Researcher: The site on this bacterial GatB/YqeY domain-containing protein mixes acidic and basic side chains with exposed methionines, so a helical minibinder has to cover greasy patches while accommodating both kinds of charge.

The target is: MVDDGSAMSTNLEAQLREQLTAAIKAKDLRTANLIRMINTKIMERRTAKGFTGTVDDALILDVIATYKKSMEKARAEYASAGERGKEQIAEIEFEVAWCSKFLPQGLSEAELREAVVKVVAELPSKDPKMAGRVIGAIKKQFGDRADAQLAKKFAEEELAKG

The starting binder is: MSERERQLRYAFRMVERLNRRLRQLFVDLRRAKRAGDDAEAERVQAEIGRVDAQYIYYMRLIEALLAQAQ

Computed backbone of the complex, before any changes:
């Protein structure tokens, strides 16, 4: 029987607690460390000035998405270090993969290019100065599902055809 | 800023620092195991345990501070 995750989605916090307990019992320190860091980021959100909500699944997913972005940035920094950074990248990629299990699947390159082409086709002219407007429209429509670097690349390519 | 707010900010900063330390130690452990250096692997595992205990301490401090009446 497939559980209705939506009815229990206010319980991502419980799922994280269960995974943490399991990781500790399995002596899986990498997973335990990651979940503890996610929980810490959730607690940090509760202390932010102006926080008036409850900890719900939407907040938890946003924490996970934000953490994933931070790890992707750190990965890029280590990539510039060449061979010295390879093992740190492996640890970061473990964390990125874990985060990705919770998040909506991103657009493929083909899907993203098609979306960019559609946005560019709706512009009054193909002016390279419009790249930011195209990227902004893509981000507004797709959010984190759109790879920002690919969207920029495709927007610049499409506008150059003009 | 209140004393509670100061302690929270400090504890969050410590957790981030310890997290980065743990990631490096995971790398160090993998390198030691790949090299077959059992003495180094044991030393790194002991260090991971000690740093993990510090991580847990600050995590519990954050939880306690959040549970206090504001």
């Amino acid at each position: 029987m497939v559980d209705d995750g939506s009815a229990m989605s206010t319980n991502l916090e419980a799922q994280l607690r269960e995974q943490l307990t399991a990781a500790i019992k399995a002596k899986d320190l990498r997973t335990a460390n990651l979940i503890r860091m996610i929980n810490t980021k959730i607690m940090e959100r509760r202390t932010a000035k102006g926080f008036t909500g409850t900890v719900d699944d939407a907040l938890i997913l946003d924490v996970i998405a934000t953490y994933k972005k931070s790890m992707e940035k750190a990965r890029a920094e280590y990539a510039s270090a060449g061979e010295r950074g390879k093992e740190q990248i492996a640890e970061i990629e473990f964390e990125v993969a874990w985060c990705s299990k919770f998040l909506p699947q991103g657009l493929s390159e083909a899907e993203l290019r098609e979306a960019v082409v559609k946005v560019v086709a709706e512009l009054p002219s193909k002016d390279p100065k419009m790249a930011g407007r195209v990227i902004g429209a893509i981000k507004k429509q797709f959010g984190d599902r759109a790879d920002a670097q690919l969207a920029k690349k495709f927007a610049e390519e499409e506008l150059a055809k003009g | 800023m209140s004393e509670r707010e100061r302690q929270l900010r400090y504890a969050f900063r410590m957790v981030e620092r310890l997290n980065r330390r743990l990631r490096q130690l995971f790398v160090d452990l993998r390198r030691a195991k790949r090299a077959g250096d059992d003495a180094e692997a044991e030393r790194v595992q002991a260090e991971i345990g000690r740093v993990d205990a510090q991580y847990i301490y600050y995590m519990r401090l954050i939880e306690a501070l959040l549970a206090q009446a504001q």

Modeller: Every structure and change in binding here is a computed prediction, with no laboratory measurement behind it.

Researcher: The first mutant carries N19E and V27I, in the binder's first helix. N19 hydrogen-bonds to target N33 and touches M37, while V27 rests on target E87 and Q88. What happens?

Modeller: It underperforms the starting sequence in silico by a wide margin. E19 keeps M37 but bonds to target T40 instead of N33, and I27 adds target E91. Binder E16 loses its salt bridge to target K41. Disturbed polar pairing may be the cost, though neither change is isolated.

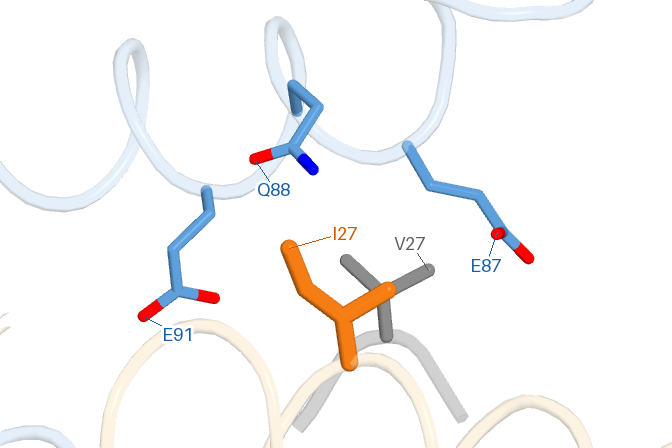
V27I beside target E87, Q88 and E91, with the old side chain gray, the new one orange and target residues blue. Dashes in these pictures mark polar contacts in a single prediction; the description keeps to bonds found in a majority of the models.

Researcher: Binder F26 lies against target L29, R30, N33 and E91. What about F26W?

Modeller: This mutant underperforms. The indole hydrogen-bonds to E91 and keeps target R30, but leaves L29 and N33, and binder V27 comes off target E87 and Q88. The larger ring seems to fit poorly in these surroundings.

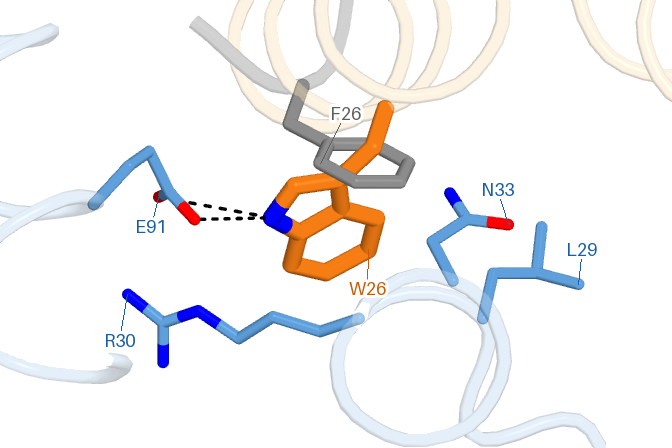
F26W among target L29, R30, N33 and E91.

Researcher: Binder R23 hydrogen-bonds to target Y67 and forms a salt bridge with E95. How does R23D fare?

Modeller: It underperforms heavily, and no reliable binding arrangement emerges. A short acid probably cannot replace those bonds and would repel E95.

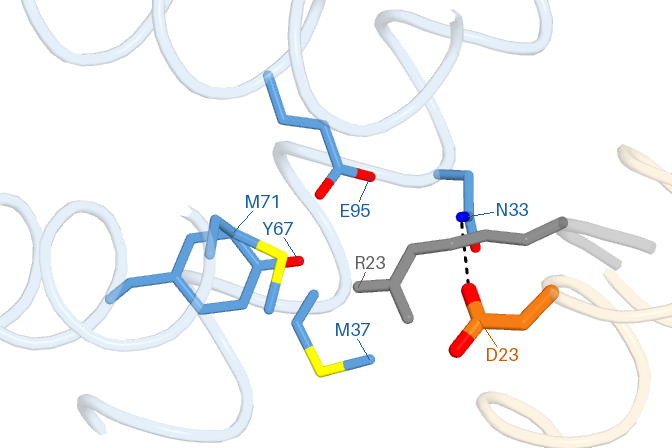
R23D with target N33, M37, Y67, M71 and E95.

Researcher: And R23E at that position, together with V15I, where the valine touches target T40?

Modeller: Again the mutant falls far behind, with its placement uncertain. V15I is not tested alone, but both acids at binder position 23 fit the idea that target E95 needs a positive partner.

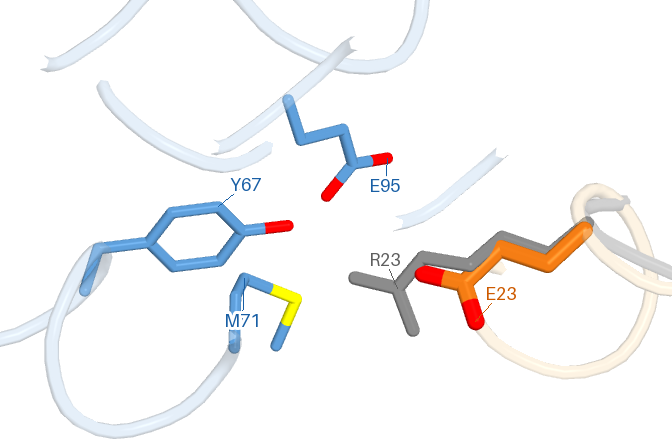
R23E laid onto the earlier pose, near target Y67, M71 and E95.

Researcher: Binder L22 touches target N33, and binder R31 forms a salt bridge with target E87. What do L22I and R31K do?

Modeller: Together they underperform badly. I22 still meets N33 and K31 still meets E87, but the salt bridge goes, and binder N19 and F26 lose their hold on N33. Even conservative changes can apparently upset reach and packing.

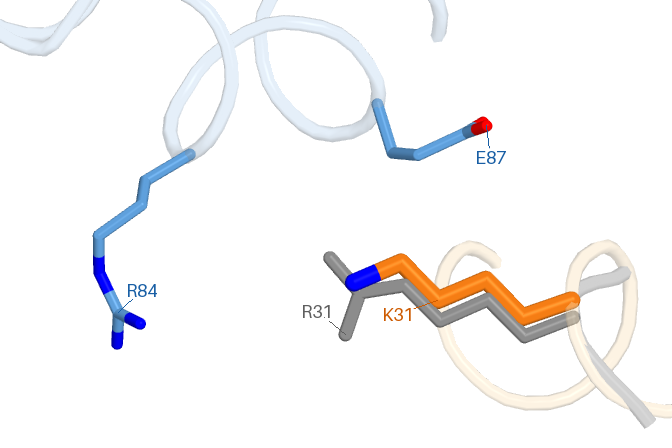
R31K beside target R84 and E87.

Researcher: V27K puts a positive charge where the binder's valine meets target E87 and Q88. What is the result?

Modeller: A large loss in silico, with no dependable structure for the complex. Despite the nearby acids, there may be too little room for lysine.

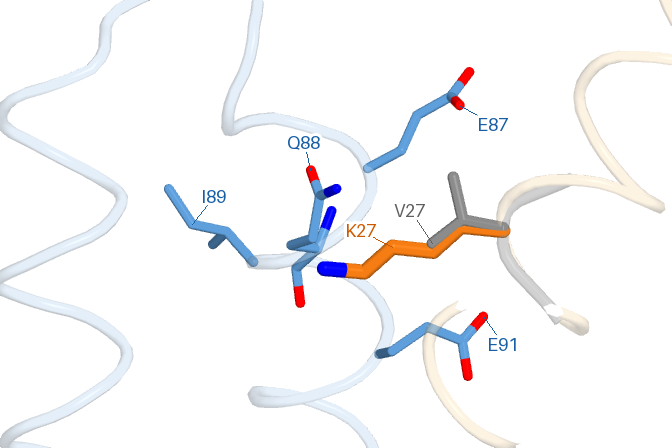
V27K laid onto the earlier pose, near target E87, Q88, I89 and E91.

Researcher: Binder F12 covers target T40, M43, E44 and T47, and binder Q24 hydrogen-bonds to target Q88. How about F12Y with Q24R?

Modeller: The pair greatly underperforms, and the binder cannot be placed with confidence. Burying a hydroxyl or losing the Q88 bond could each be responsible.

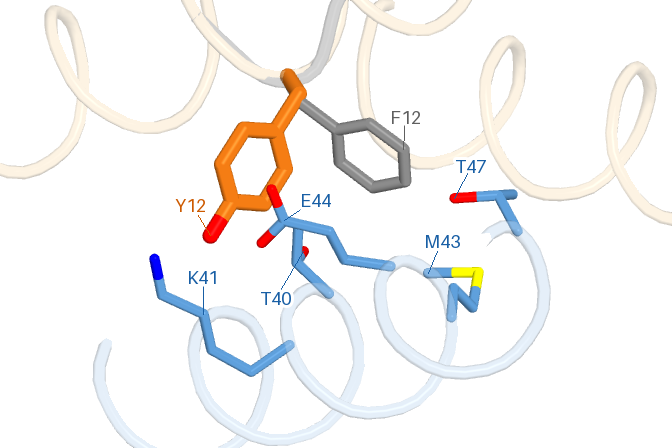
F12Y laid onto the earlier pose, near target T40, M43, E44 and T47.

Researcher: Binder R30 pairs with target E91 and bonds to the backbone of E87, though it sits near the target's own R30. Binder E63, in the second helix, touches target M43. What follows from R30M and E63P?

Modeller: Predicted binding drops sharply, leaving no trustworthy pose. Methionine cannot make the salt bridge and proline tends to break helices, so either could do the damage.

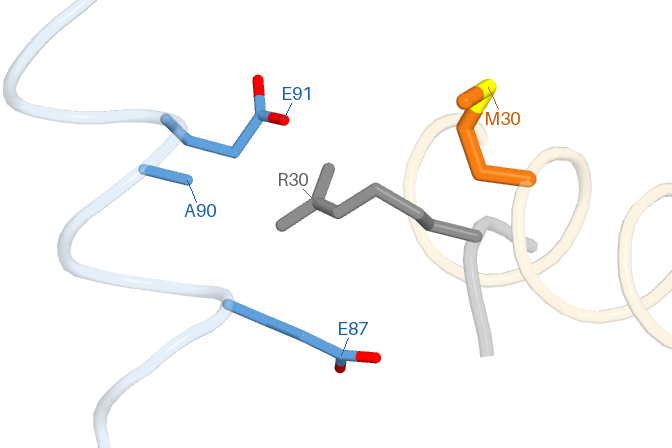
R30M with target E87, A90 and E91.

Researcher: L8Q changes a first-helix leucine that only grazes target T47. Does it matter?

Modeller: Yes, it underperforms. Q8 settles against T47, but binder F12 loses that contact, and binder L22 and F26 leave target N33. A local gain seems to unsettle packing along the helix.

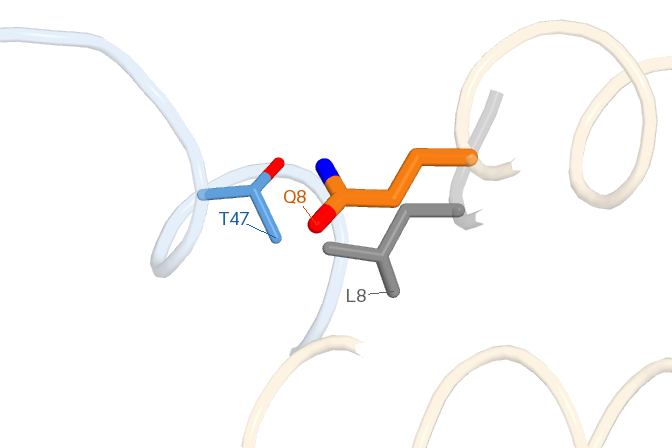
L8Q beside target T47.

Researcher: Near the end of the second helix, binder L66 leans on target M43 and T47. What does L66V do?

Modeller: It outperforms in silico and becomes the parent sequence, on which further changes are made. V66 keeps M43, while both it and binder F12 give up T47. A smaller side chain may sit more easily here, but the contacts do not explain the gain.

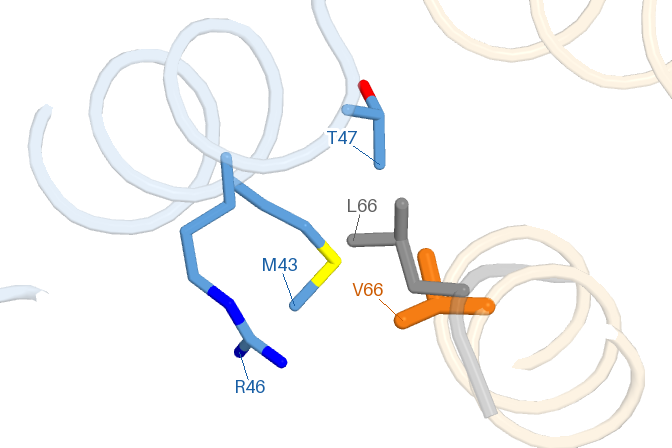
L66V with target M43, R46 and T47.

Researcher: Binder E16 pairs with target K41 but lies near the like-charged E44. What if E16F comes with F26Y, at the ring touching target L29, R30, N33 and E91?

Modeller: That mutant underperforms the parent sequence. F16 spreads over target M37, T40, K41 and E44, while Y26 keeps only target L29 and R30. The added packing perhaps fails to repay the lost salt bridge and ring contacts.

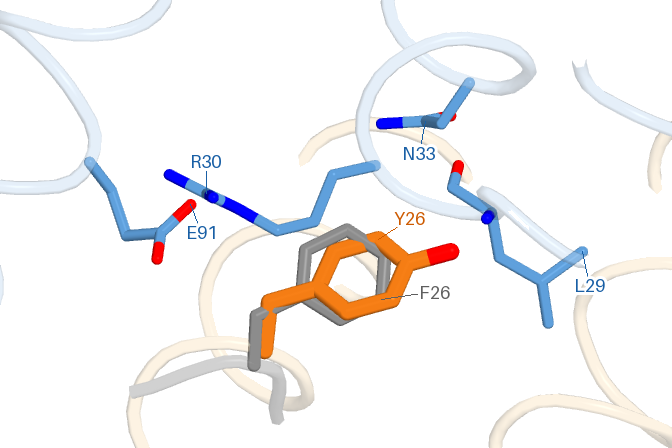
F26Y among target L29, R30, N33 and E91.

Researcher: Suppose F26Q replaces that same ring, and E63L replaces the binder glutamate on target M43?

Modeller: The result is about level, so neither change is kept. The binder shifts, with Q26 touching target L29 and R30 and hydrogen-bonding to N33 and E91, and L63 meeting target M43 and R46. The new bonds may offset losses such as binder E16's bridge to target K41.

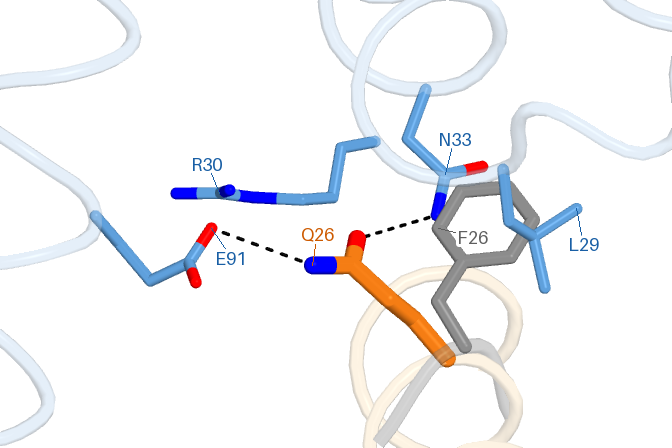
F26Q near target L29, R30, N33 and E91, with the old binder laid onto the new pose.

Researcher: In the parent sequence, F12 covers target T40, M43 and E44. How does F12N do?

Modeller: It underperforms severely, and its position on the target is unresolved. Asparagine is probably too small and polar to cover that patch.

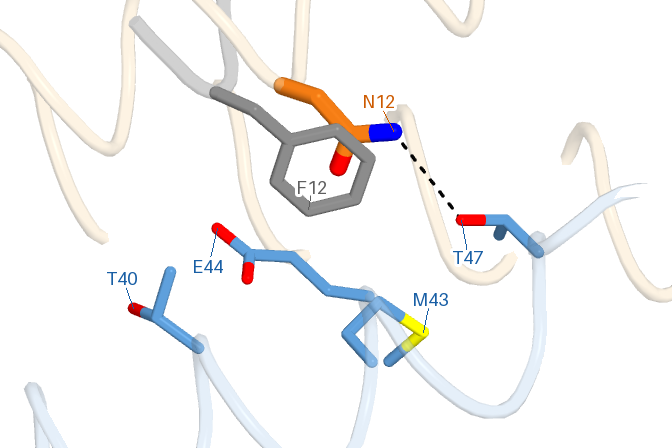
F12N with target T40, M43, E44 and T47.

Researcher: What about E63L alone, at the contact with target M43?

Modeller: By itself it underperforms. The leucine hardly reaches M43, so its greasiness seems to buy nothing. This suggests that F26Q compensates for it in the double mutant.

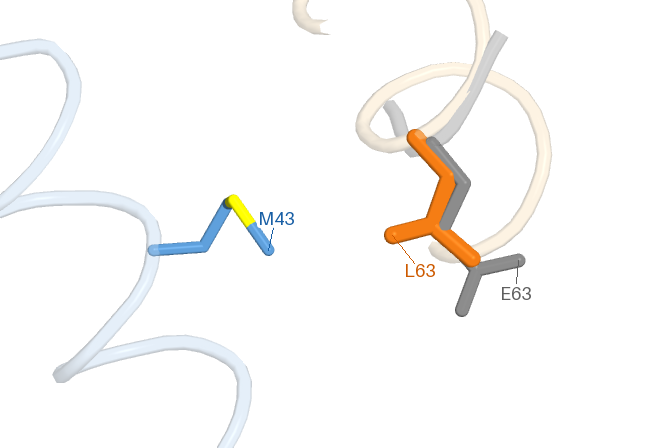
E63L beside target M43.

Researcher: Binder M59, in the second helix, now just brushes target R36 and T40. What does M59Q give?

Modeller: A mutant that outperforms in silico, so M59Q joins L66V in the parent sequence. Q59 lies against R36 and hydrogen-bonds to its backbone and to T40. Binder V15 and E16 gain target M37, although binder D52 loses its salt bridge to R36. An amide that both donates and accepts hydrogen bonds probably suits this polar spot better than a loose methionine.

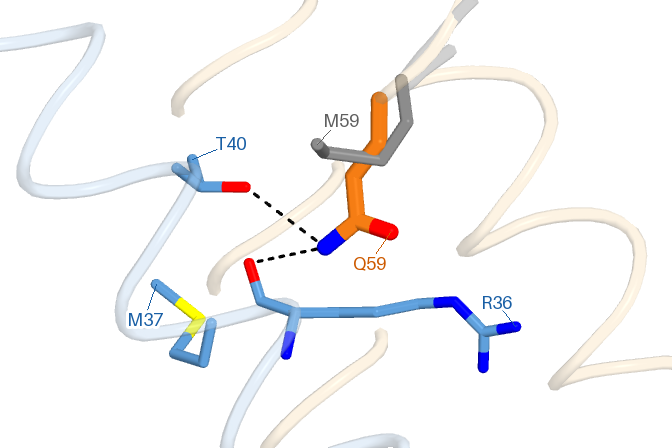
M59Q with target R36, M37 and T40.

Researcher: Binder F26 now touches target L29, R30 and E91, and binder V27 touches target E87, Q88 and E91. What happens with F26W and V27A together?

Modeller: They outperform the parent sequence, and both are carried forward. W26 keeps all three contacts and hydrogen-bonds to target N33, while A27 retains E87 and Q88. Binder R30 gains target A90 but loses its bonds to E87. Since tryptophan underperforms beside valine in the starting sequence, alanine may give the helix room to settle, though the second helix also differs now.

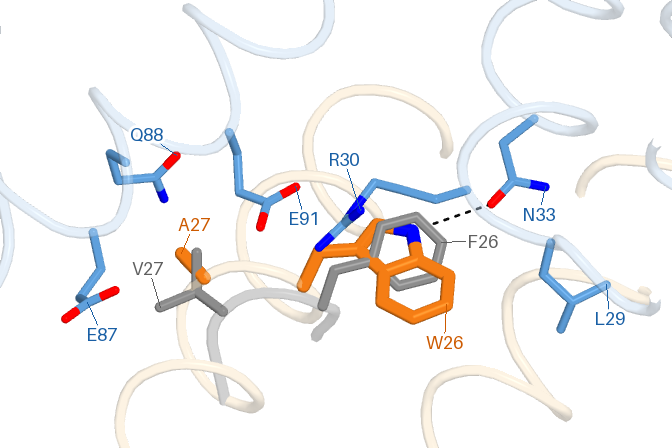
F26W and V27A among target L29, R30, N33, E87, Q88 and E91.

Researcher: F12A trims the binder ring on target T40, M43 and E44 to a methyl group. How does that compare?

Modeller: It underperforms by a long way and yields no credible pose. As with asparagine, losing the broad nonpolar surface is the likely cause.

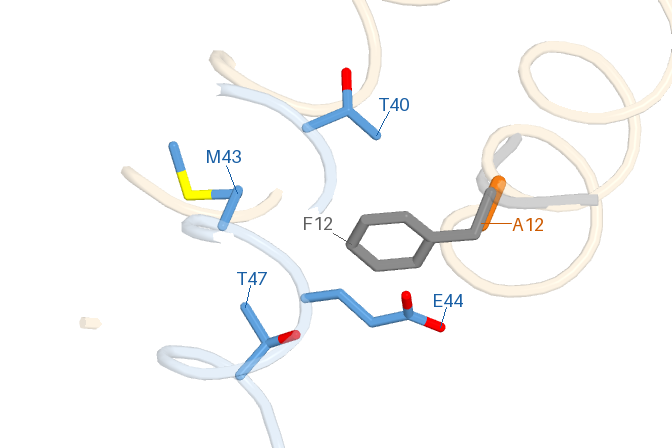
F12A laid onto the earlier pose, near target T40, M43, E44 and T47.

Researcher: And W26F, removing the indole that touches target L29, R30 and E91 and bonds to N33?

Modeller: It roughly matches the parent sequence, which keeps W26. Phenylalanine makes the same packing contacts without the N33 bond, and binder R31 gains a hydrogen bond to target Q88. That points to V27A as the main source of the pair's gain.

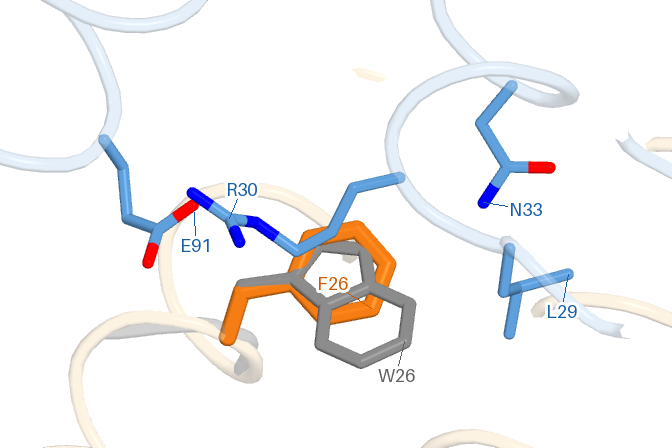
W26F among target L29, R30, N33 and E91.

Researcher: Binder R23 bonds to target Y67, touches M71 and pairs with E95. What does R23K do?

Modeller: It performs about equally in silico, and arginine stays. Lysine loses M71 but preserves the Y67 bond and the E95 salt bridge. Set against the two acids, this suggests that a long, positive side chain is what counts.

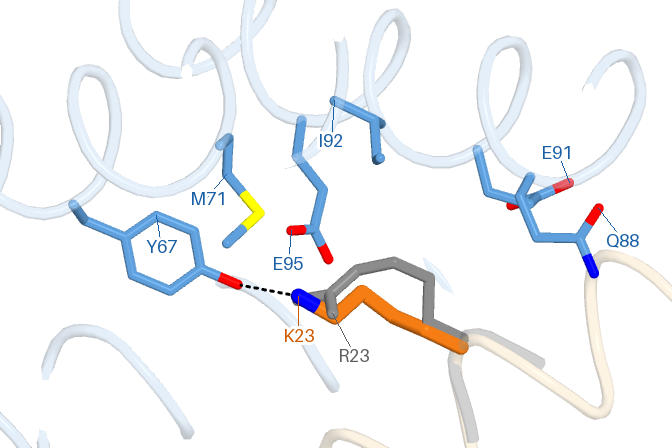
R23K with target Y67, M71, E95 and their neighbours.

Researcher: Which design comes out best overall?

Modeller: The one carrying F26W, V27A, M59Q and L66V. It far outperforms the starting binder in silico, and its interface is predicted with confidence.

Its sequence is: MSERERQLRYAFRMVERLNRRLRQLWADLRRAKRAGDDAEAERVQAEIGRVDAQYIYYQRLIEALVAQAQ

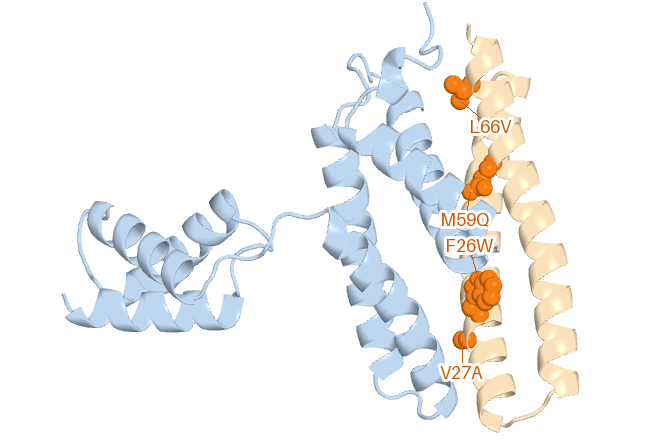
The final complex, with the target pale blue, the binder pale orange and the changed side chains as orange spheres.

Researcher: So what does this target want from a binder?

Modeller: On the binder's first helix, the predictions favor phenylalanine at 12 over target T40, M43 and E44, and arginine or lysine at 23 facing target Y67 and E95. They favor a small alanine at 27, beside which tryptophan or phenylalanine serves at 26. The best design also keeps salt bridges from binder E16, R30 and R34 to target K41, E91 and E87 respectively, though none is tested alone.

On the second helix, they favor glutamine at 59 for hydrogen bonds to target R36 and T40, and a compact valine at 66 against target M43. They argue against acids at binder position 23, small side chains at 12, lysine at 27, glutamine at 8 and leucine alone at 63. Proline within a helix is also best avoided, on general chemical grounds.